The target is a beta-hydroxyacyl-ACP dehydratase from Planctomycetota.

Target sequence: MRWFWVDRFEEFVRGRSATAVKNVSLAEEHLHDHFPGAALMPNSLVVEGMAQTAGLLVADAIEFNRRVVLAKVAAAEFHFDAVPGDTIRFQAEVLDLKPTGSLTRVRSTVGERVQGEAELFFAHLEPGEGVPKLFEPHELLRWLDQMHIYDVGRDAAGQPLARPDW

Starting minibinder sequence: SPLFRMEMELEIESLTPDGIDVSVKYAGAKLFIPITIVEDEDGELDVSYKVFEEVDGKLEEIKKPSDSIKLFVLNIVNLVT

Predicted complex (target, then binder):
């Protein structure tokens, strides 16, 4: 939970689009910090789910060769609050992909209702900056497997995504 | 229900073994967020940070940053590392 807030992927098309799922639970510690009477999903956490979904889509497209950092949230609109018991789907789409940065569009839905939408810009940073890694390569791969990316993922040719051998 | 809108821009000012310094433009404010990352003896990473607002060329600490700022700090750490 600390590093991957979304639960799993349902769709993943390399370099194009992805759909991830988050089940909102009353047991979420960040929902219950200092707001005991307001059991709702803050829009900032929706943005985090959007950023993790789109960020992993981008990171895979550049073969995890650079760190992907959220640089800008633009055109973000939220129409209603998600609550415990809701299932949120994050639908991300790559609009532009360059070696140094990327632009994505993401929607969040609850059932058939569009809960929010945003455009997210990412910066792609050089590896080896000396900041401690929070994931060893095997640990990251374990999280990717747990989110089902290689179970549902397809490359641009429609073939199953190859699981990396890190 | 009311429509909520958001824009944010951030820039990594420094990236060192000891942490990350970030500048953020959010809600008309200019923020500076020094983030410290320390590995304890059990191998767990502790993340601490402070939030400063730039007011008239001076940095003034925000002792109780909003939940939105707290969550963006977590997002920055999660995606950078």
């Amino acid at each position: 939970m600390r590093w991957f807030w979304v639960d799993r992927f349902e769709e993943f098309v390399r370099g194009r689009s992805a759909t991830a799922v988050k089940n909102v639970s009353l047991a979420e510690e960040h929902l219950h910090d200092h707001f005991p009477g307001a059991a709702l999903m803050p829009n900032s956490l929706v943005v985090e789910g959007m950023a993790q979904t789109a960020g992993l889509l981008v990171a895979d497209a550049i073969e995890f060769n650079r760190r992907v950092v959220l640089a800008k949230v633009a055109a973000a609109e939220f129409h209603f609050d998600a609550v415990p018991g809701d299932t949120i789907r994050f639908q991300a789409e790559v609009l532009d992909l360059k070696p140094t940065g990327s632009l994505t569009r993401v929607r969040s839905t609850v059932g058939e209702r569009v809960q929010g939408e945003a455009e997210l810009f990412f910066a792609h940073l050089e590896p080896g900056e000396g900041v401690p890694k929070l994931f060893e390569p095997h640990e990251l791969l374990r999280w990717l497997d747990q989110m089902h990316i290689y179970d549902v993922g397809r490359d641009a040719a429609g073939q199953p995504l190859a699981r990396p051998d890190w | 229900s009311p429509l909520f809108r958001m824009e944010m821009e951030l820039e990594i000012e420094s990236l060192t073994p000891d942490g990350i310094d970030v500048s953020v433009k959010y809600a008309g404010a200019k923020l500076f967020i020094p983030i410290t990352i320390v590995e304890d003896e059990d191998g767990e990473l502790d993340v601490s940070y402070k939030v400063f607002e730039e007011v008239d060329g001076k940095l003034e600490e925000i002792k109780k940053p909003s939940d939105s700022i707290k969550l963006f700090v977590l997002n920055i750490v999660n995606l950078v590392t």

All structures and effects on binding described here are computed predictions, not measurements.

In this model, L3M with L10A appears to leave the binder no better or worse at binding the target. Binder Leu3 rests against target His79, whereas Met3 only grazes that region. Binder Ala10 keeps the backbone hydrogen bond to target Ala71, suggesting that this strand pairing needs no large side chain. The starting design remains the incumbent.

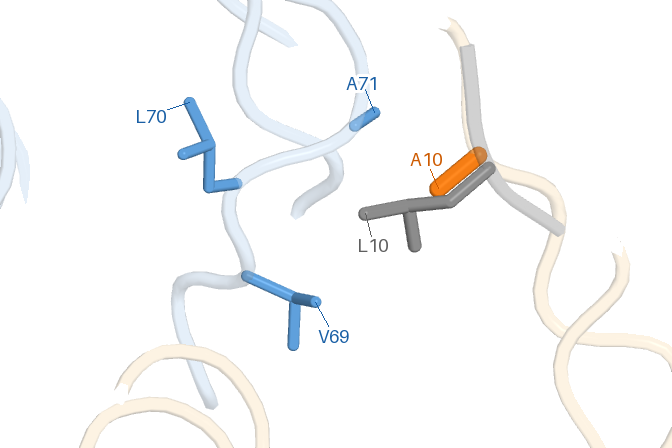
L10A beside target Val69, Leu70 and Ala71, with the old side chain gray, the new one orange and target residues blue. Here and below, any dashes link polar atoms that lie close in one sampled model; the text counts only contacts that most of the models share.

Introducing P17K and E60K keeps predicted affinity about level, and neither is retained. Binder Lys17 meets target Gly130 from a loop, as the proline did, while position 60 has no lasting target contact with either charge.

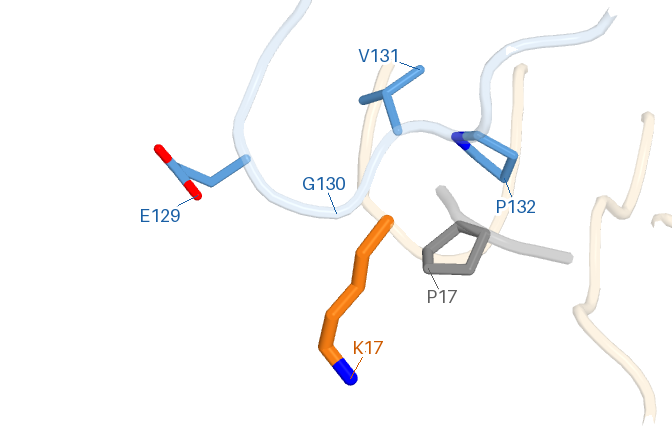
P17K beside target Glu129 through Pro132.

The modelled interaction between the target and the L3V, A29K candidate benefits, making it the incumbent. In the binder, the shorter, branched Val3 keeps target His79 and adds Glu77, and Ile12 gains target Leu125. Binder position 29 stays out of steady contact, so valine is the likelier contributor, although neither edit is isolated.

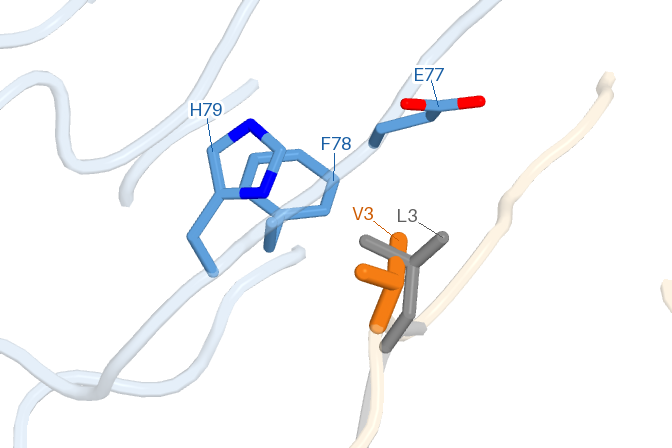
L3V beside target Glu77, Phe78 and His79.

Carrying L15P and S68E, the binder is predicted to underperform the incumbent by a wide margin. Its strand residue Leu15 lies against target Val131, which Pro15 scarcely reaches, and its Glu68 loses the hydrogen bond that serine made to target Ser44. Proline suits strands poorly, but either edit could be responsible.

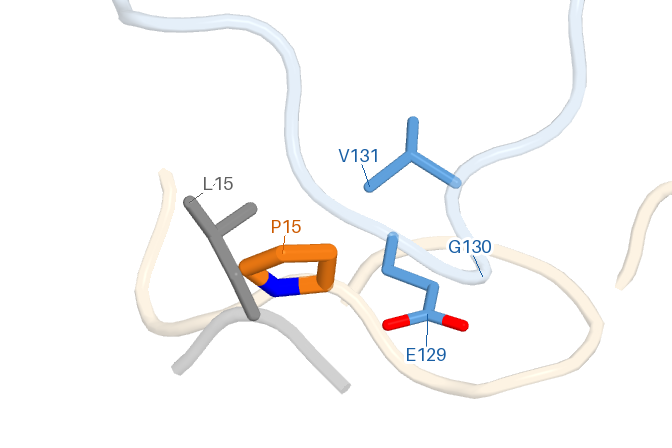
L15P beside target Glu129, Gly130 and Val131.

With N75K and V77A, affinity is expected to fall sharply. Binder Lys75 adds a salt bridge to the existing contact with target Glu48, and position 77 only brushes target Leu134 either way. Binder Leu71 and Ile20 lose their packing against target Ser44 and Val131, respectively. A new charge pair evidently does not guarantee a better interface.

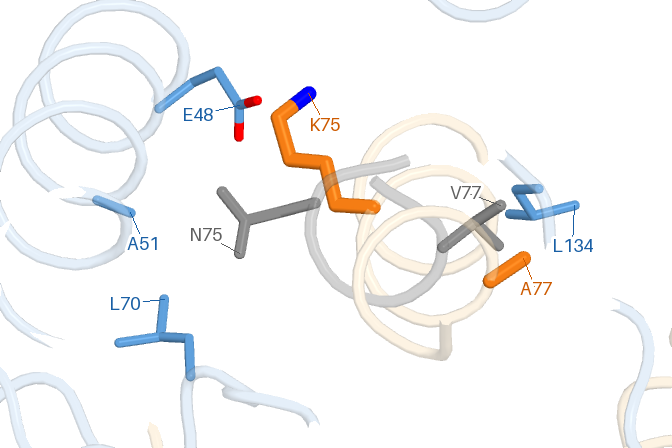
N75K and V77A with target Glu48, Ala51, Leu70 and Leu134.

In this model, M8Y with L45F appears to leave the binder far worse at binding. Binder Tyr8 keeps the backbone bond to target Val73 but loses methionine's contact with target Leu70, while Phe45, like leucine, meets target Leu134. The pose shifts, perhaps because a rigid ring fits one or both sites poorly.

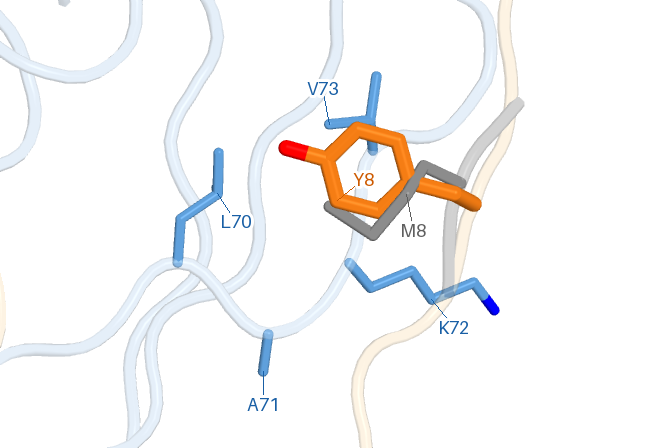
M8Y beside target Leu70 through Val73.

Introducing F4E and K70R leaves computed affinity about the same, and the incumbent stands. Binder Glu4 trades phenylalanine's packing against target Phe78 for a hydrogen bond to target Asn43, while the backbone bond to Phe78 persists, which may explain the tolerance. Binder Arg70 skims target His34, where lysine had no steady partner.

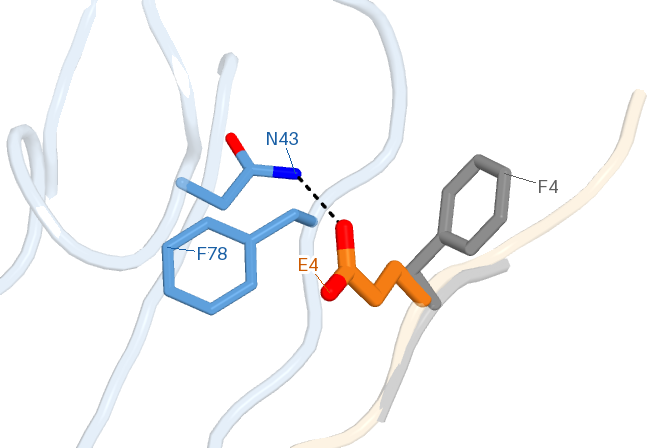
F4E beside target Asn43 and Phe78.

The predicted interaction with the D67Q, V77R candidate suffers. Binder Gln67 preserves aspartate's contact with target His34. The long Arg77 extends valine's faint contact with target Leu134 to Met1, Arg2 and Trp3 without settling against any, and a positive charge near target Arg2 may be unfavorable.

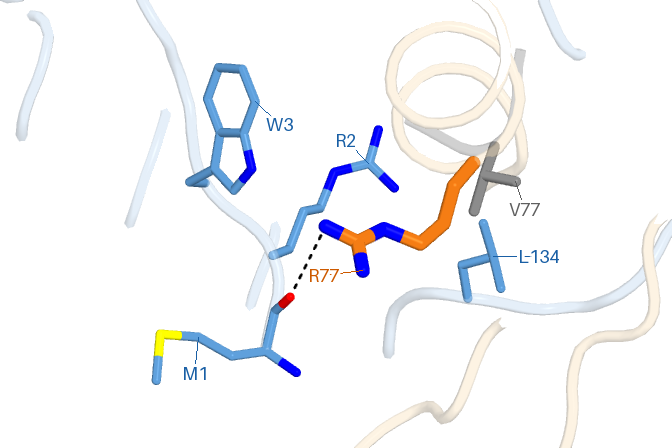
V77R beside target Met1, Arg2, Trp3 and Leu134.

The candidate carrying M8L and D67A roughly matches the incumbent in predicted binding and is not adopted. The pose shifts as the binder's strand slips along its partner: position 8 bonds to target Ala76 instead of Val73, Leu10 takes over target Val73, and Met6 pairs with target Phe78. Binder Ala67 gives up target His34. The replacement backbone bonds plausibly compensate for those lost.

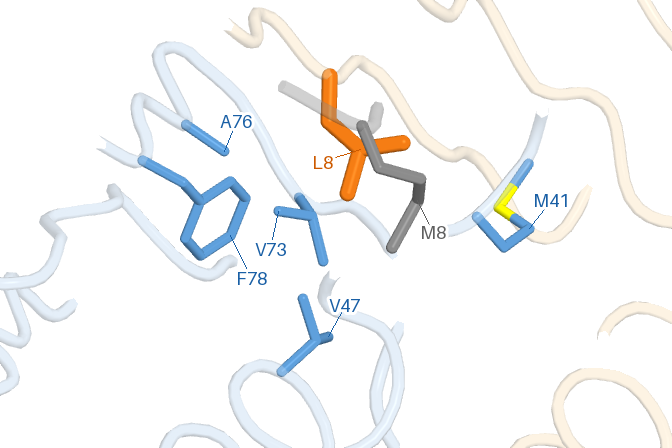
M8L near target Val73, Ala76 and Phe78, with the old binder laid onto the new pose.

With D67E and L79A, affinity is expected to rise greatly, and this candidate becomes the incumbent. In the binder's helix, Leu79 lay against target Ala51 and Leu70, whereas Ala79 meets target Val69. Binder Glu67 loses target His34 and finds no steady partner. The smaller side chain at 79 may let the helix seat better, although the edits are not separated.

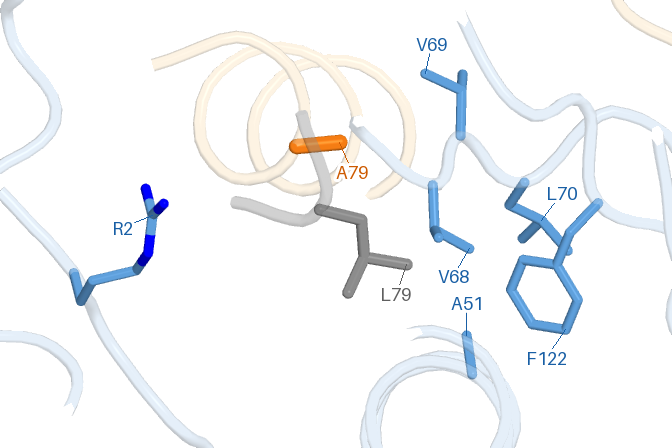
L79A among target Ala51, Val68, Val69 and Leu70.

In this model, S68E with A79L appears to leave the binder much worse at binding. Binder Leu79 exchanges target Val69 for Glu48, Ala51 and Leu70, binder Glu68 exchanges a faint touch on target Ser44 for Met41, and the pose shifts. This fits a preference for alanine at 79, but S68E also featured in an earlier large loss.

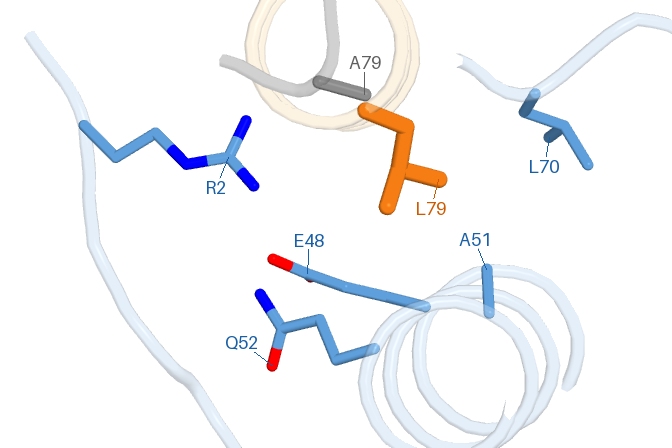
A79L near target Glu48, Ala51 and Leu70, with the old binder laid onto the new pose.

Introducing E44F and L45I lowers predicted affinity steeply. Binder Ile45 keeps target Leu134 but swaps Met1 for Pro132, and binder Asn75 no longer nestles against target Glu48. Neither residue at binder position 44 steadily contacts the target. Branching near the backbone may suit position 45 poorly, though an indirect effect of E44F is possible.

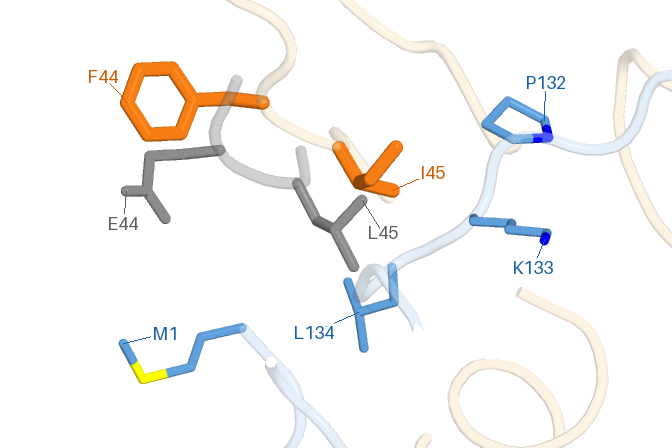
L45I and E44F with target Met1, Pro132, Lys133 and Leu134.

The modelled interaction with the E44A, L45R candidate suffers. Binder position 44 again lacks a partner, and Arg45 retains target Leu134 but loses Met1. Charge probably fits this hydrophobic spot less well than leucine, and new backbone bonds from the binder's end to target Arg67 and Leu134 do not make up the difference.

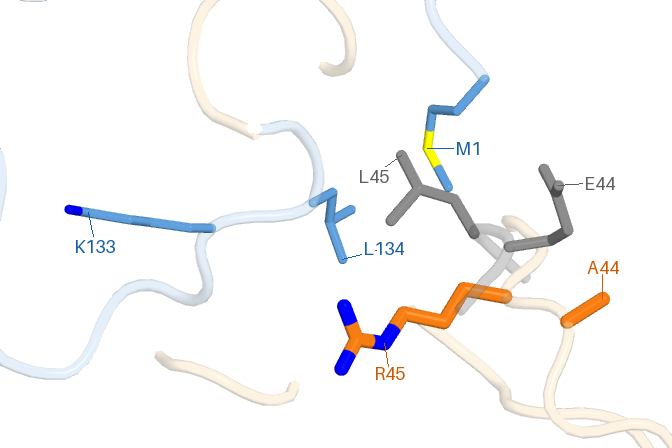
L45R and E44A with target Met1, Lys133 and Leu134.

Carrying E67I and T81I, the binder is predicted to underperform the incumbent. Its Ile67 reaches target Leu45, where glutamate had no steady contact, and its Ile81 settles against target Leu134 in place of threonine's scattered light touches. These hydrophobic gains do not explain the decline, although binder Asn75 again loses its packing against target Glu48.

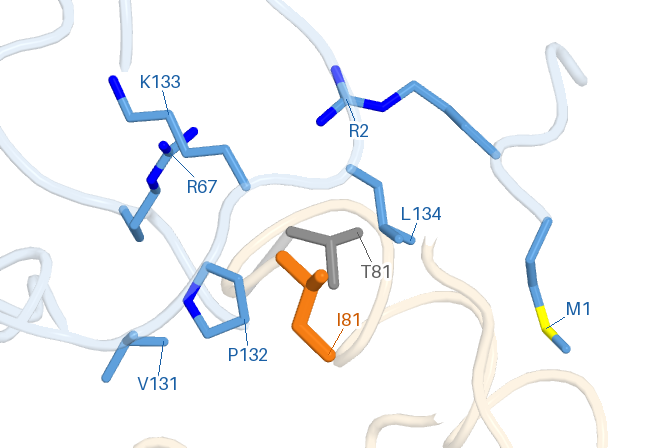
T81I near target Met1, Arg67, Val131 and Leu134.

With L15P and V38I, affinity is expected to drop sharply. In the incumbent, Leu15 lies along target Glu129, Gly130 and Val131, while binder Val38 has no stable target contact. The candidate cannot be placed reliably, so its contacts are unknown. Proline lacks a backbone amide hydrogen and may disrupt the strand, consistent with the earlier L15P result.

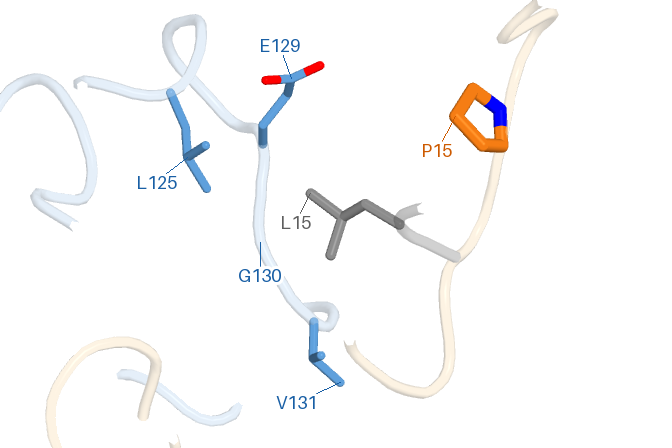
L15P near target Leu125 and Glu129 through Val131, with the variant laid onto the earlier design's pose.

In this model, E39K with T81N appears to leave the binder worse at binding. Binder Glu39 forms a salt bridge with target Lys133 and leans on Leu134, and Lys39 does neither, plausibly because like charges repel. Binder Asn81, like threonine, makes only glancing contacts, and Asn75's packing against target Glu48 is also lost.

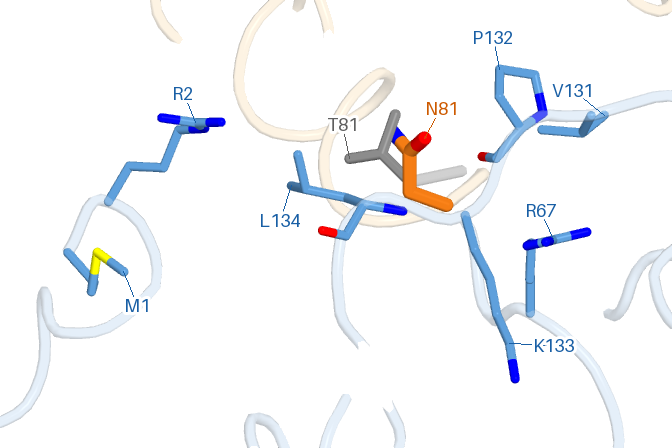
T81N near target Val131 through Leu134.

Introducing V3M and T81L greatly lowers computed affinity. Binder Met3 makes a backbone bond to target Phe78 but gives up valine's contacts with Glu77 and His79. Binder Leu81 replaces light touches with packing against target Pro132 and Leu134 and a backbone bond to the latter. The losses at position 3, or binder Asn75's lost packing against target Glu48, may outweigh these gains.

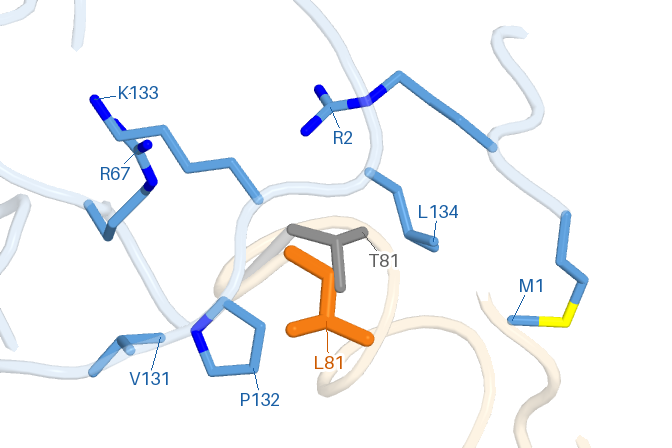
T81L near target Val131, Pro132, Lys133 and Leu134.

The best design carries L3V, A29K, D67E and L79A. It is predicted to bind far better than the start, with a confidently modelled interface.

Final sequence: SPVFRMEMELEIESLTPDGIDVSVKYAGKKLFIPITIVEDEDGELDVSYKVFEEVDGKLEEIKKPSESIKLFVLNIVNAVT

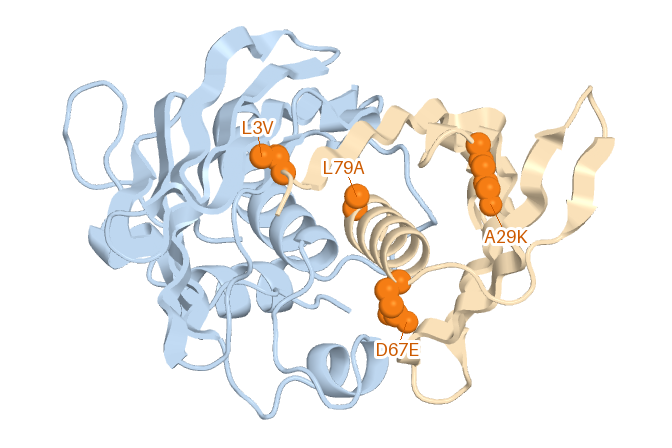
The final complex, with the target pale blue, the binder pale orange and side chains that differ from the start as orange spheres.

The predictions favor a binder strand whose positions 4, 6, 8 and 10 form backbone hydrogen bonds with target Phe78, Ala76, Val73 and Ala71, supported by a salt bridge from binder Arg5 to target Glu77. This strand tolerates glutamate at 4, alanine at 10 and, with a slipped pairing, leucine at 8, while compact valine appears to suit position 3. Along the target's loop from Glu129 to Leu134, the favored binder offers leucines at 15 and 45 and an acid at 39 for target Lys133. Its helix sets Leu71 against target Ser44 and Leu45, Leu74 and Asn78 against target Trp3, neutral Asn75 against target Glu48, and a small Ala79 against target Val69.

Because the edits come in pairs, individual preferences remain inferences. With that caution, the predictions argue against binder proline at 15, tyrosine at 8, lysine at 39 or 75, glutamate at 68, a return to leucine at 79, and the tested replacements of Leu45, Val77 and Thr81, even where these add contacts.